# A helical minibinder against DNA polymerase III subunit chi

The starting design was a 91-residue helical minibinder modelled against a helical face of DNA polymerase III subunit chi from an unclassified gammaproteobacterium. Every structure and outcome here is a computer prediction, and no binding was measured.

Target sequence: MTRVDFYVLPEGAAPMRFACDMAARILADQLNVHIHADSRADAVALDGMLWTFRDISFLPHALADDRTPDPAPIIIGWLGQAPTTDAVLINLSHELPDFAGGFRRVIEPVAASPEARAESRERYRQYRELGWELSSQQMDQDQGHANL

Starting design: SKSRKEVVREKVAENYEKIAKLRNPIALIIYALAMAKVNGLSAEEAVEVTKEVAKEKGVELPESDEEMARDFRELSLETAREFLEAVERLA

Modelled complex:
């Protein structure tokens, strides 16, 4: 059963930067990641950002149409298909990809704009109708300092 | 006075070494298109800038003019801004 975790970002936060940071955390837990973008151009830009992320270290990643013998733990795609794996899906697109139900966990970053929040509420309803498990957390909770 | 296109071309050329660090075979294309998009250039102007910098740097472009124009249209402004910021943070 697919679980969807919504991450509501604070104003000014960068969704792609959040996706890079989350992918690094998931990889550290030895899970694969599939990041889904709206277009090829967006996916290539994100691929470039992963090369710059944590400017000293390299996160192994590849674009979905890159055919290598050993698939990277982070895959960036924009197509209507994705490999079925134990990967976590990070959805940076404006729509639910048809293949999302093949993943055990979907991460939905939500930008601070009213439009993004409205889209998120509609997708929340769609996921609930599918019987998927849902959670939501507000990231601006970081204003509170470490658990005292 | 410099045109908006000329300003964009110069910015892309100035950052070429950082772009090369991305190790993406079309990184120059996407960077140039992103810079053009945030500066309000047309798709035609964006393609021209990309080709001019590639010629200046001696780089072959793996995409046609039509493919680059399509990439420009599909590249979101939000993605363009994030990508440019990421490149600026490179040492």
């Amino acid at each position: 059963m697919t679980r969807v975790d919504f991450y509501v970002l604070p104003e000014g936060a960068a969704p792609m930067r959040f996706a890079c940071d989350m992918a690094a955390r998931i990889l550290a837990d030895q899970l694969n990641v599939h990041i889904h973008a709206d277009s090829r151009a967006d996916a290539v830009a994100l691929d470039g950002m992963l090369w710059t992320f944590r400017d000293i270290s390299f996160l192994p990643h590849a674009l979905a149409d890159d055919r290598t013998p050993d698939p990277a733990p982070i895959i960036i795609g924009w197509l209507g298909q994705a490999p079925t794996t134990d990967a976590v899906l990070i959805n940076l697109s404006h729509e639910l990809p048809d293949f999302a139900g093949g993943f055990r966990r979907v991460i939905e970053p939500v930008a601070a704009s009213p439009e993004a929040r409205a889209e998120s509420r509609e997708r929340y309803r769609q996921y609930r109708e599918l019987g998927w498990e849902l959670s939501s957390q507000q990231m601006d909770q970081d204003q509170g300092h470490a658990n005292l | 006075s410099k045109s908006r296109k000329e300003v964009v071309r110069e910015k892309v050329a100035e950052n070429y070494e950082k772009i090369a660090k991305l190790r993406n075979p079309i990184a120059l294309i996407i960077y140039a298109l992103a810079m053009a998009k945030v500066n309000g250039l047309s798709a035609e102007e964006a393609v021209e800038v990309t080709k001019e910098v590639a010629k200046e740097k001696g780089v072959e472009l793996p995409e046609s003019d039509e493919e680059m124009a399509r990439d420009f249209r599909e590249l979101s402004l939000e993605t363009a801004r994030e990508f440019l910021e990421a490149v600026e943070r490179l040492a």

The binder's helices 2 and 5 supplied a hydrophobic centre, with Ile26, Ile30 and Phe83 covering the target's Val44, Ala45 and Gly48. At one end, binder Leu22 and Leu90 rested against target Thr52. At the other, binder Glu63 and Asp71 formed salt bridges with target Arg40, while Ser76 and Thr79 hydrogen-bonded to target Asp42. Each candidate was made from the working design, the best one up to that point.

## Helix 1 and the loop before helix 5

L22R replaced the binder leucine touching target Thr52. Computed binding fell sharply, and the model could not place the binder reliably. A long, charged side chain probably suited this small hydrophobic contact poorly.

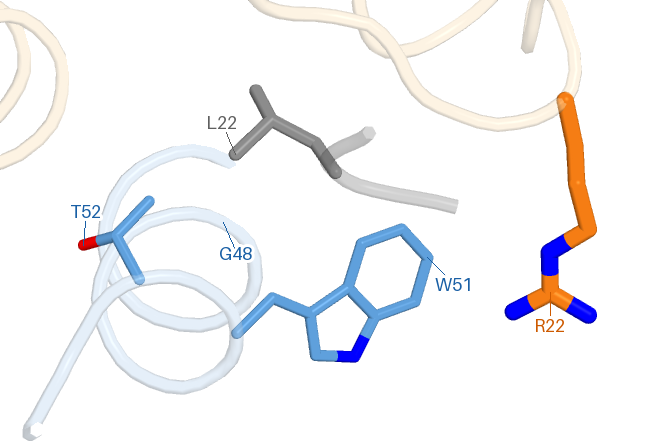
L22R laid onto the earlier pose near target Gly48, Trp51 and Thr52, with the old side chain gray, the new one orange and target residues blue. Throughout, dashed lines are the polar contacts of just the one model drawn; only those that persist from model to model count as bonds in the text.

The next candidate paired S76K with E85K. Ser76 had hydrogen-bonded through its backbone to target Asp42, while Glu85 had no consistent target contact. Computed binding went up, and this became the working design. Lys76 kept the backbone bond and formed salt bridges with target Asp38 and Asp42. Binder Ile30 also gained target Ala41, while Glu82 lost target Met16. Reaching the acidic patch plausibly helped, although Lys85, still out of contact, may have contributed.

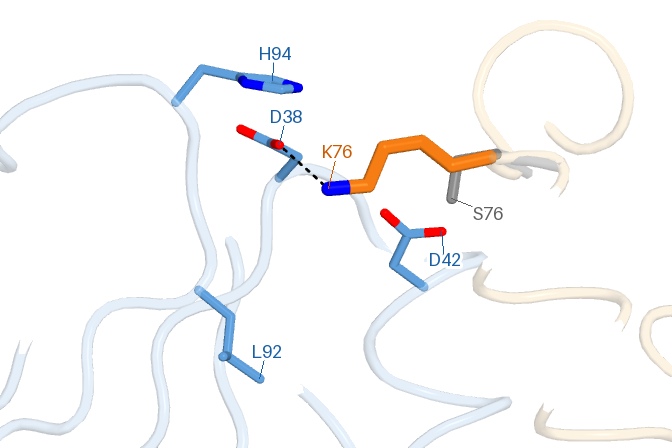
S76K beside target Asp38 and Asp42.

L22V and L75H changed two binder leucines, the first now lying against target Gly48 and the second against Ala41. Computed binding dropped steeply, leaving no dependable pose. Valine is shorter and histidine more polar, so either could have weakened a hydrophobic contact.

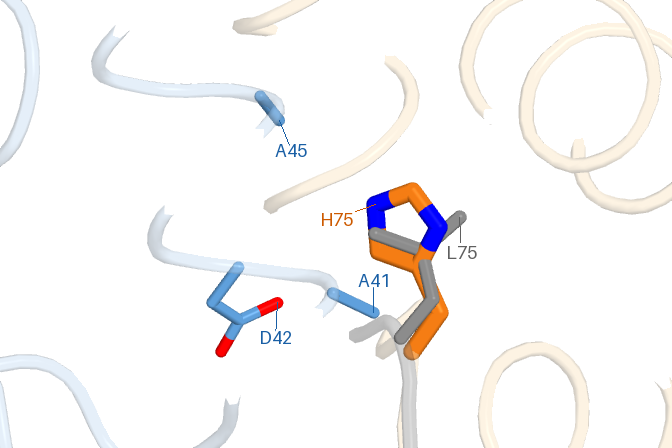
L75H laid onto the earlier pose near target Ala41, Asp42 and Ala45.

The same leucines, over target Gly48 and Ala41, were next changed by L22Y and L75N. Again computed binding went far down, and the binder's placement was uncertain. Tyrosine's bulk or asparagine's polarity could have been responsible.

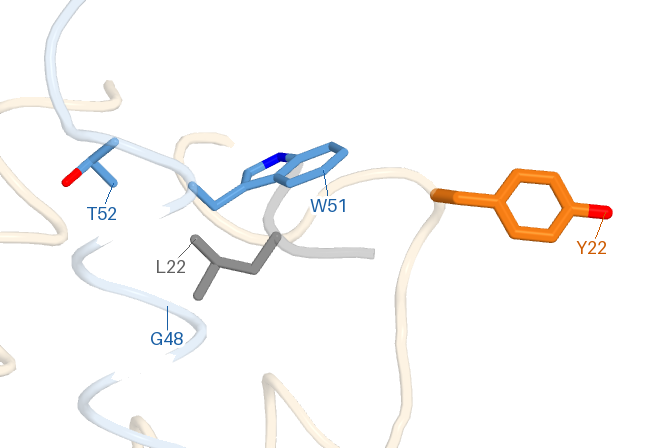
L22Y laid onto the earlier pose near target Gly48, Trp51 and Thr52.

L75M altered the contact with target Ala41 while E82A shortened a glutamate touching target Ala14 and Met49. The pair brought a large fall in computed binding and no trustworthy complex. Methionine remained hydrophobic, so leucine's shape may have mattered, or the cost may have come from Glu82's lost reach.

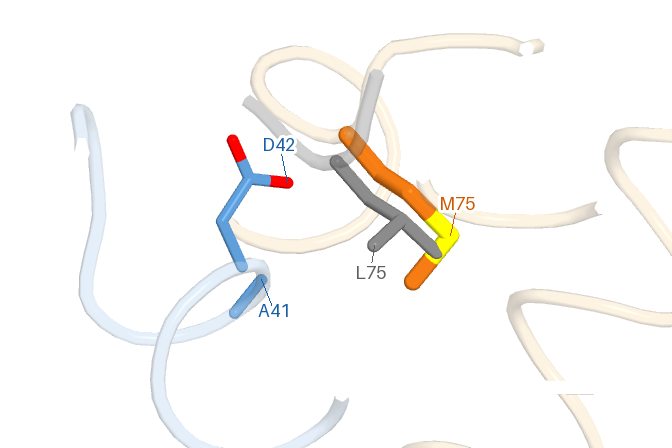
L75M laid onto the earlier pose near target Ala41 and Asp42.

## Helix 5 and its neighbours

A20P changed a helix 1 residue with no lasting target contact, and E82L replaced the glutamate against target Ala14 and Met49. Computed binding went down heavily, with no settled pose. Proline could have disrupted the helix, so this said little about leucine at position 82.

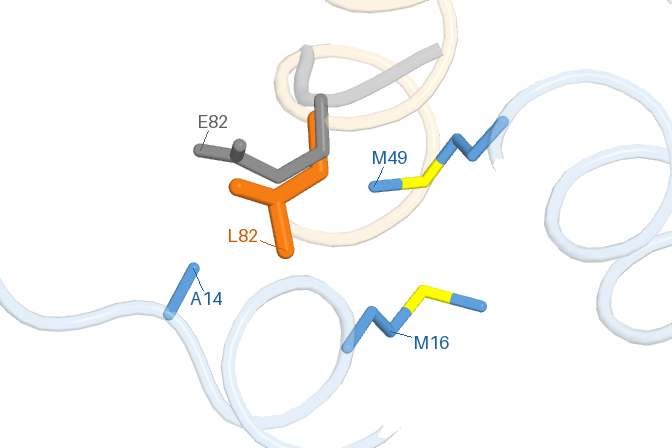
E82L laid onto the earlier pose near target Ala14, Met16 and Met49.

Another candidate combined I30L and T79N. Ile30 had covered target Ala41, Val44 and Ala45, and Thr79 had touched Met16 and hydrogen-bonded to Asp42. Computed binding was much lower, and no convincing arrangement emerged. Both substitutions removed a β-branched side chain, whose shape may have been needed for a close fit.

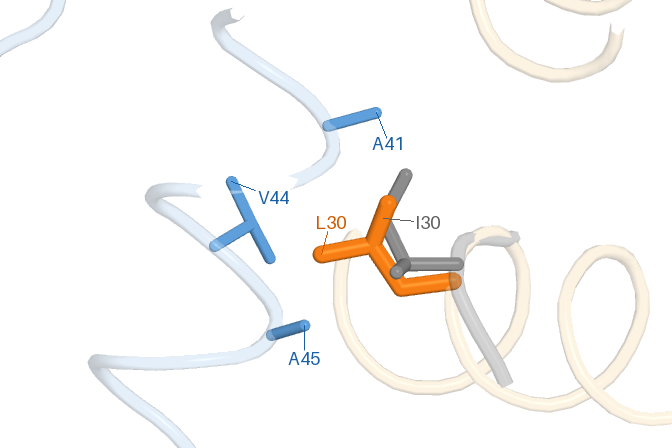
I30L laid onto the earlier pose near target Ala41, Val44 and Ala45.

A86Q enlarged a binder alanine that by then sat against target Met49 and Thr52. This alone sent computed binding far down and left the pose unresolved. There was probably too little room for glutamine.

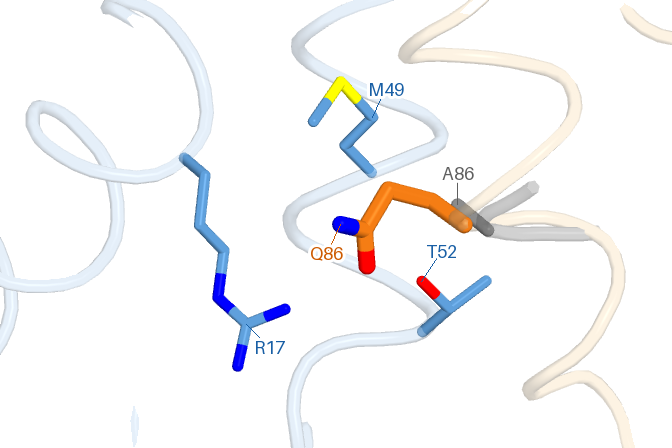
A86Q laid onto the earlier pose near target Arg17, Met49 and Thr52.

A86M changed that same alanine, together with E74D at a glutamate touching target Ser39. A large decline in computed binding followed. Asp74 stayed against Ser39 and gained a backbone hydrogen bond to it. Met86 reached only Met49, and binder Phe83 lost target Gly48, suggesting that a larger residue at 86 pushed the surfaces apart.

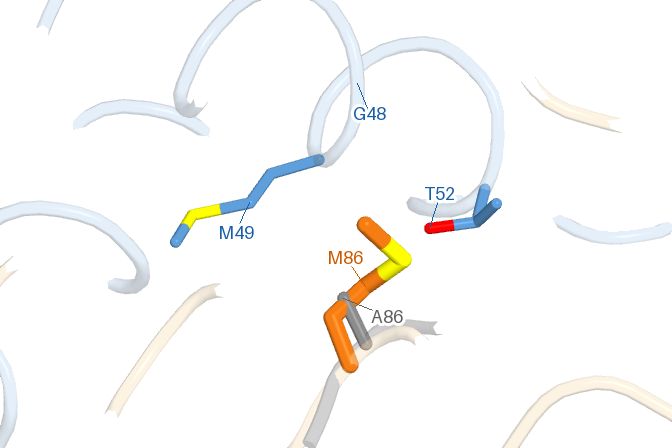
A86M beside target Gly48, Met49 and Thr52.

## Helices 2 and 4 and the centre of the interface

E74D, at the contact with target Ser39, was then paired with Y31F, at a tyrosine with no regular target contact. Computed binding rose, and both substitutions joined the working design. Asp74 again made the backbone bond to Ser39, Phe31 stayed clear of the target, and binder Arg23 lost a contact with target Trp51. Either the bond or better packing within the binder could have helped. The result also made Met86 the likelier cause of the preceding drop.

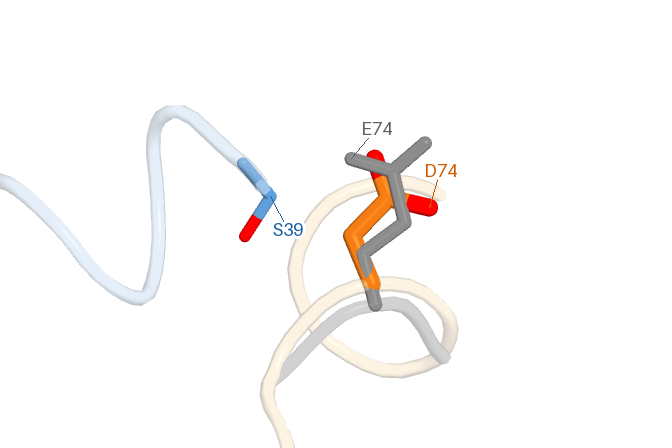
E74D beside target Ser39.

I30E put an acid in place of the isoleucine over target Ala41, Val44 and Ala45, while E63H replaced a salt-bridge partner of target Arg40. Computed binding fell a long way. The binder moved to a different pose, with Glu30 against target Trp51, Ile56 and Phe58 and hydrogen-bonded to the Phe58 backbone, and His63 against Ile56. The original pose would probably have buried a charge while giving up a salt bridge.

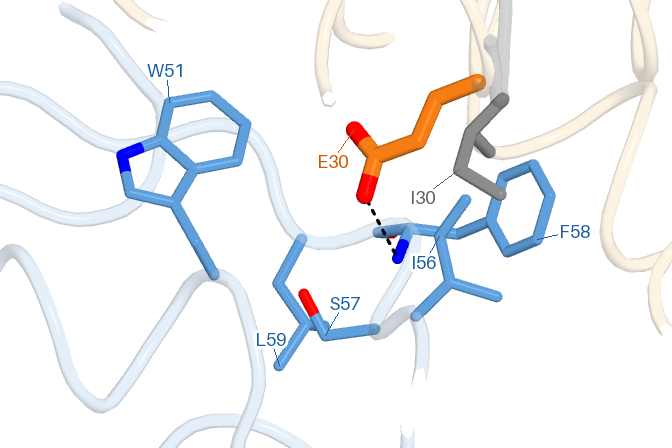
I30E near target Trp51, Ile56 and Phe58, with the old binder laid onto the new pose.

T79K and F83L changed the threonine at target Met16 and Asp42 and the phenylalanine over Ala45 and Gly48. Together they lowered computed binding greatly, and the model found no reliable placement. Lysine may have been too long for this position despite the nearby acid, and leucine offered less surface than the ring.

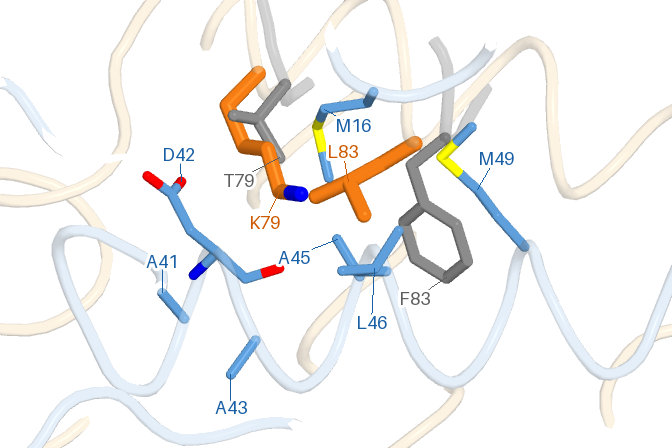
T79K and F83L laid onto the earlier pose near target Met16, Asp42 and Ala45.

E63H was next combined with F83P, affecting the salt bridge to target Arg40 and the ring over Ala45 and Gly48. Computed binding plunged, with no credible pose. Besides those contacts, the substitutions put helix 5 itself at risk, since proline interrupts helical hydrogen bonding.

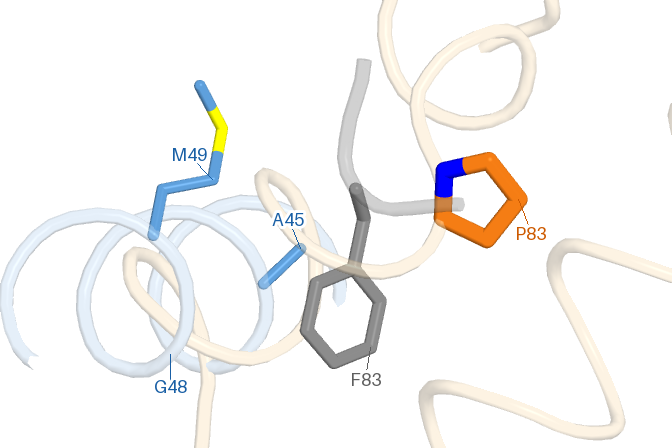
F83P laid onto the earlier pose near target Ala45, Gly48 and Met49.

A27H enlarged a helix 2 alanine that had made no persistent target contact. Computed binding went up, and His27 was carried into the working design. It lay against target Gly48 and hydrogen-bonded to both Asp47 and the Gly48 backbone. Glycine leaves the backbone exposed, and histidine apparently filled that space while supplying polar partners.

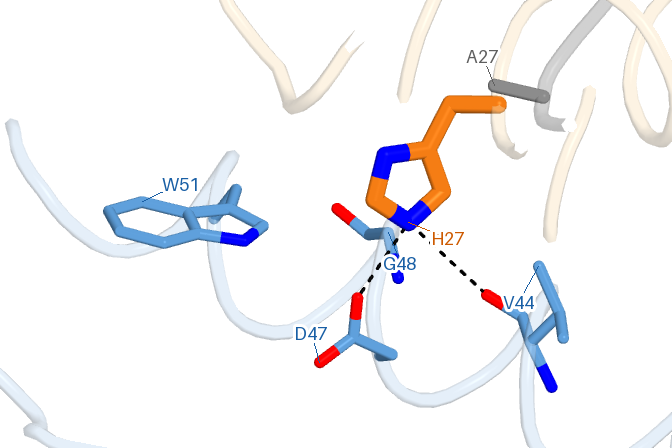
A27H beside target Val44, Asp47, Gly48 and Trp51.

## Helix 5 and the polar rim

F83L returned alongside V87L. Phe83 now spanned target Ala45, Gly48 and Met49, whereas Val87 only grazed Thr52. Computed binding went down. Leu83 retained just Ala45, Leu87 came no closer to engaging Thr52, and binder His27 no longer lay against Gly48. Reduced coverage at 83 was the likelier cause, though it was not isolated.

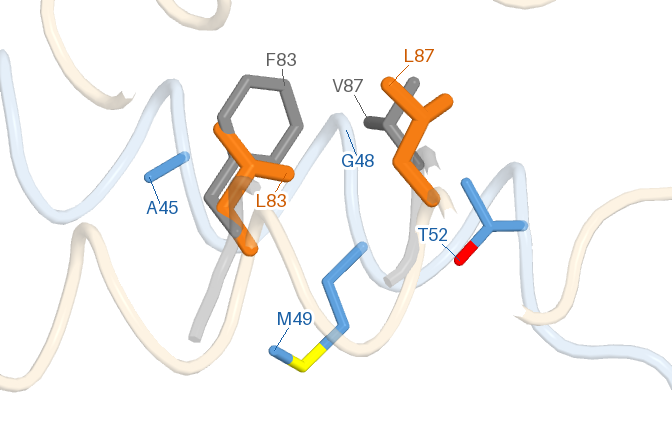
F83L and V87L beside target Ala45, Gly48, Met49 and Thr52.

F83K, on its own, replaced the ring over target Ala45, Gly48 and Met49. The loss in computed binding was large, and the binder had no well-defined position. A flexible, charged side chain was presumably a poor match for this nonpolar patch.

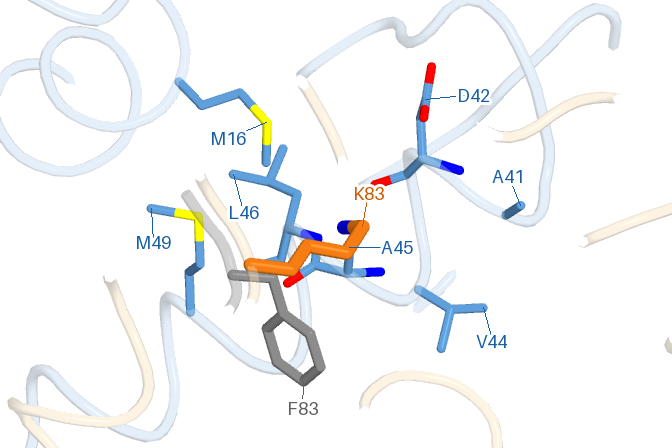
F83K laid onto the earlier pose near target Val44, Ala45 and Met49.

K76H replaced the lysine bridging target Asp38 and Asp42, and V87I changed the valine at the fringe of Thr52. Computed binding held about level, so the working design stayed as it was. His76 lost the salt bridges but touched both aspartates, kept the backbone bond and added another hydrogen bond to Asp42. Ile87 remained marginal, and binder Asp74 lost its contact with target Ser39. Polar contact with the acids may thus have served as well as a full charge.

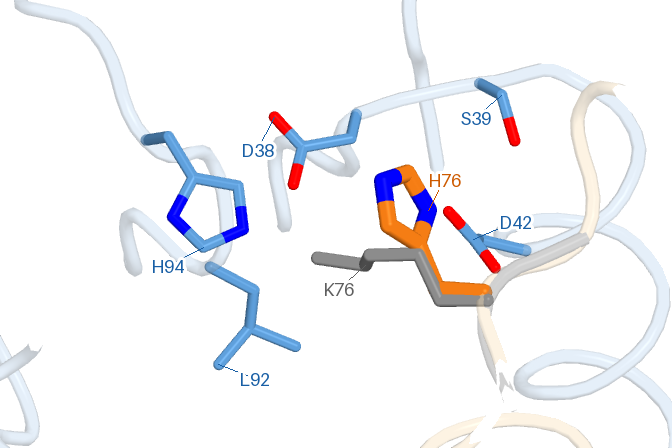
K76H beside target Asp38, Ser39 and Asp42.

D71E lengthened an aspartate that paired with target Arg40 and touched Ala41, while F83W enlarged the ring over Ala45, Gly48 and Met49. Computed binding went down sharply. Glu71 kept the salt bridge but lost Ala41. Trp83 met the same residues as phenylalanine, while binder His27 no longer rested on Gly48. Crowding by the larger ring was possible, but these modest contact changes did not fully explain the drop.

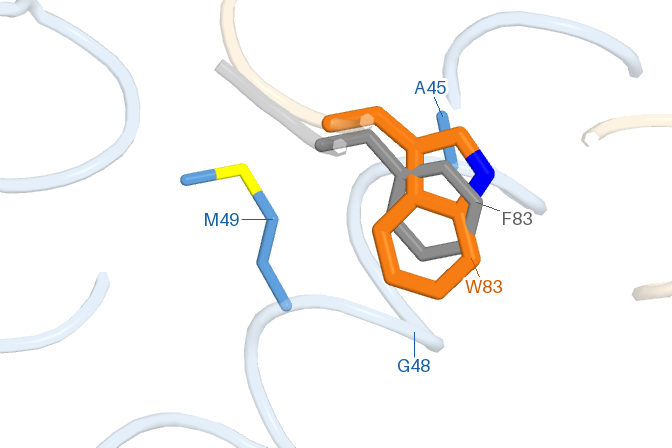
F83W beside target Ala45, Gly48 and Met49.

## The resulting design

The best design carried A27H, Y31F, E74D, S76K and E85K. Its computed binding was far above that of the start, and its interface was predicted with confidence.

Final sequence: SKSRKEVVREKVAENYEKIAKLRNPIHLIIFALAMAKVNGLSAEEAVEVTKEVAKEKGVELPESDEEMARDFRDLKLETAREFLKAVERLA

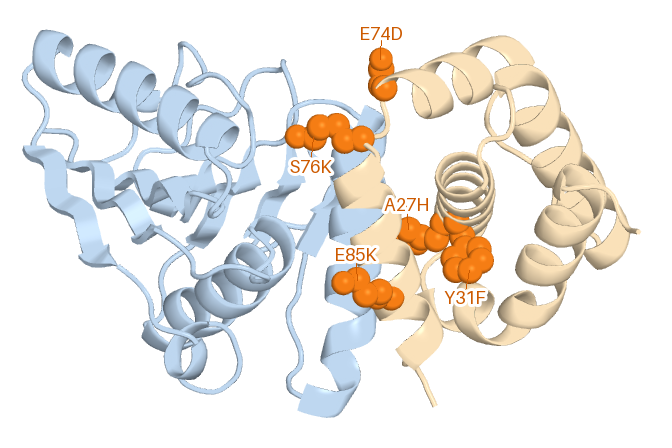
The whole final complex, with the target pale blue, the binder pale orange and side chains that differ from the start as orange spheres.

## What the target wants

The predictions favored a closely fitted hydrophobic centre over the target helix running from Ala41 to Thr52. Binder Ile26, Ile30, Leu75 and Phe83 carried it, with Leu22 and Leu90 at target Trp51 and Thr52. Position 83 did best with phenylalanine, position 86 with a small alanine, and position 27 with a histidine reaching target Asp47 and the Gly48 backbone.

Around the rim, the best models had acids at binder positions 63 and 71 facing target Arg40, Thr79 bonded to Asp42, and lysine or histidine at 76 against Asp38 and Asp42. Asp74 and Glu82 bordered the site, though their separate contributions remained uncertain.

The predictions argued against charge at binder positions 22, 30 and 83, bulk at 86, and proline within helices. Every candidate replacing Leu75 or Thr79 also fared badly, although each carried a second substitution. Of these lessons, those from single substitutions at 22, 27, 83 and 86 had the most direct support.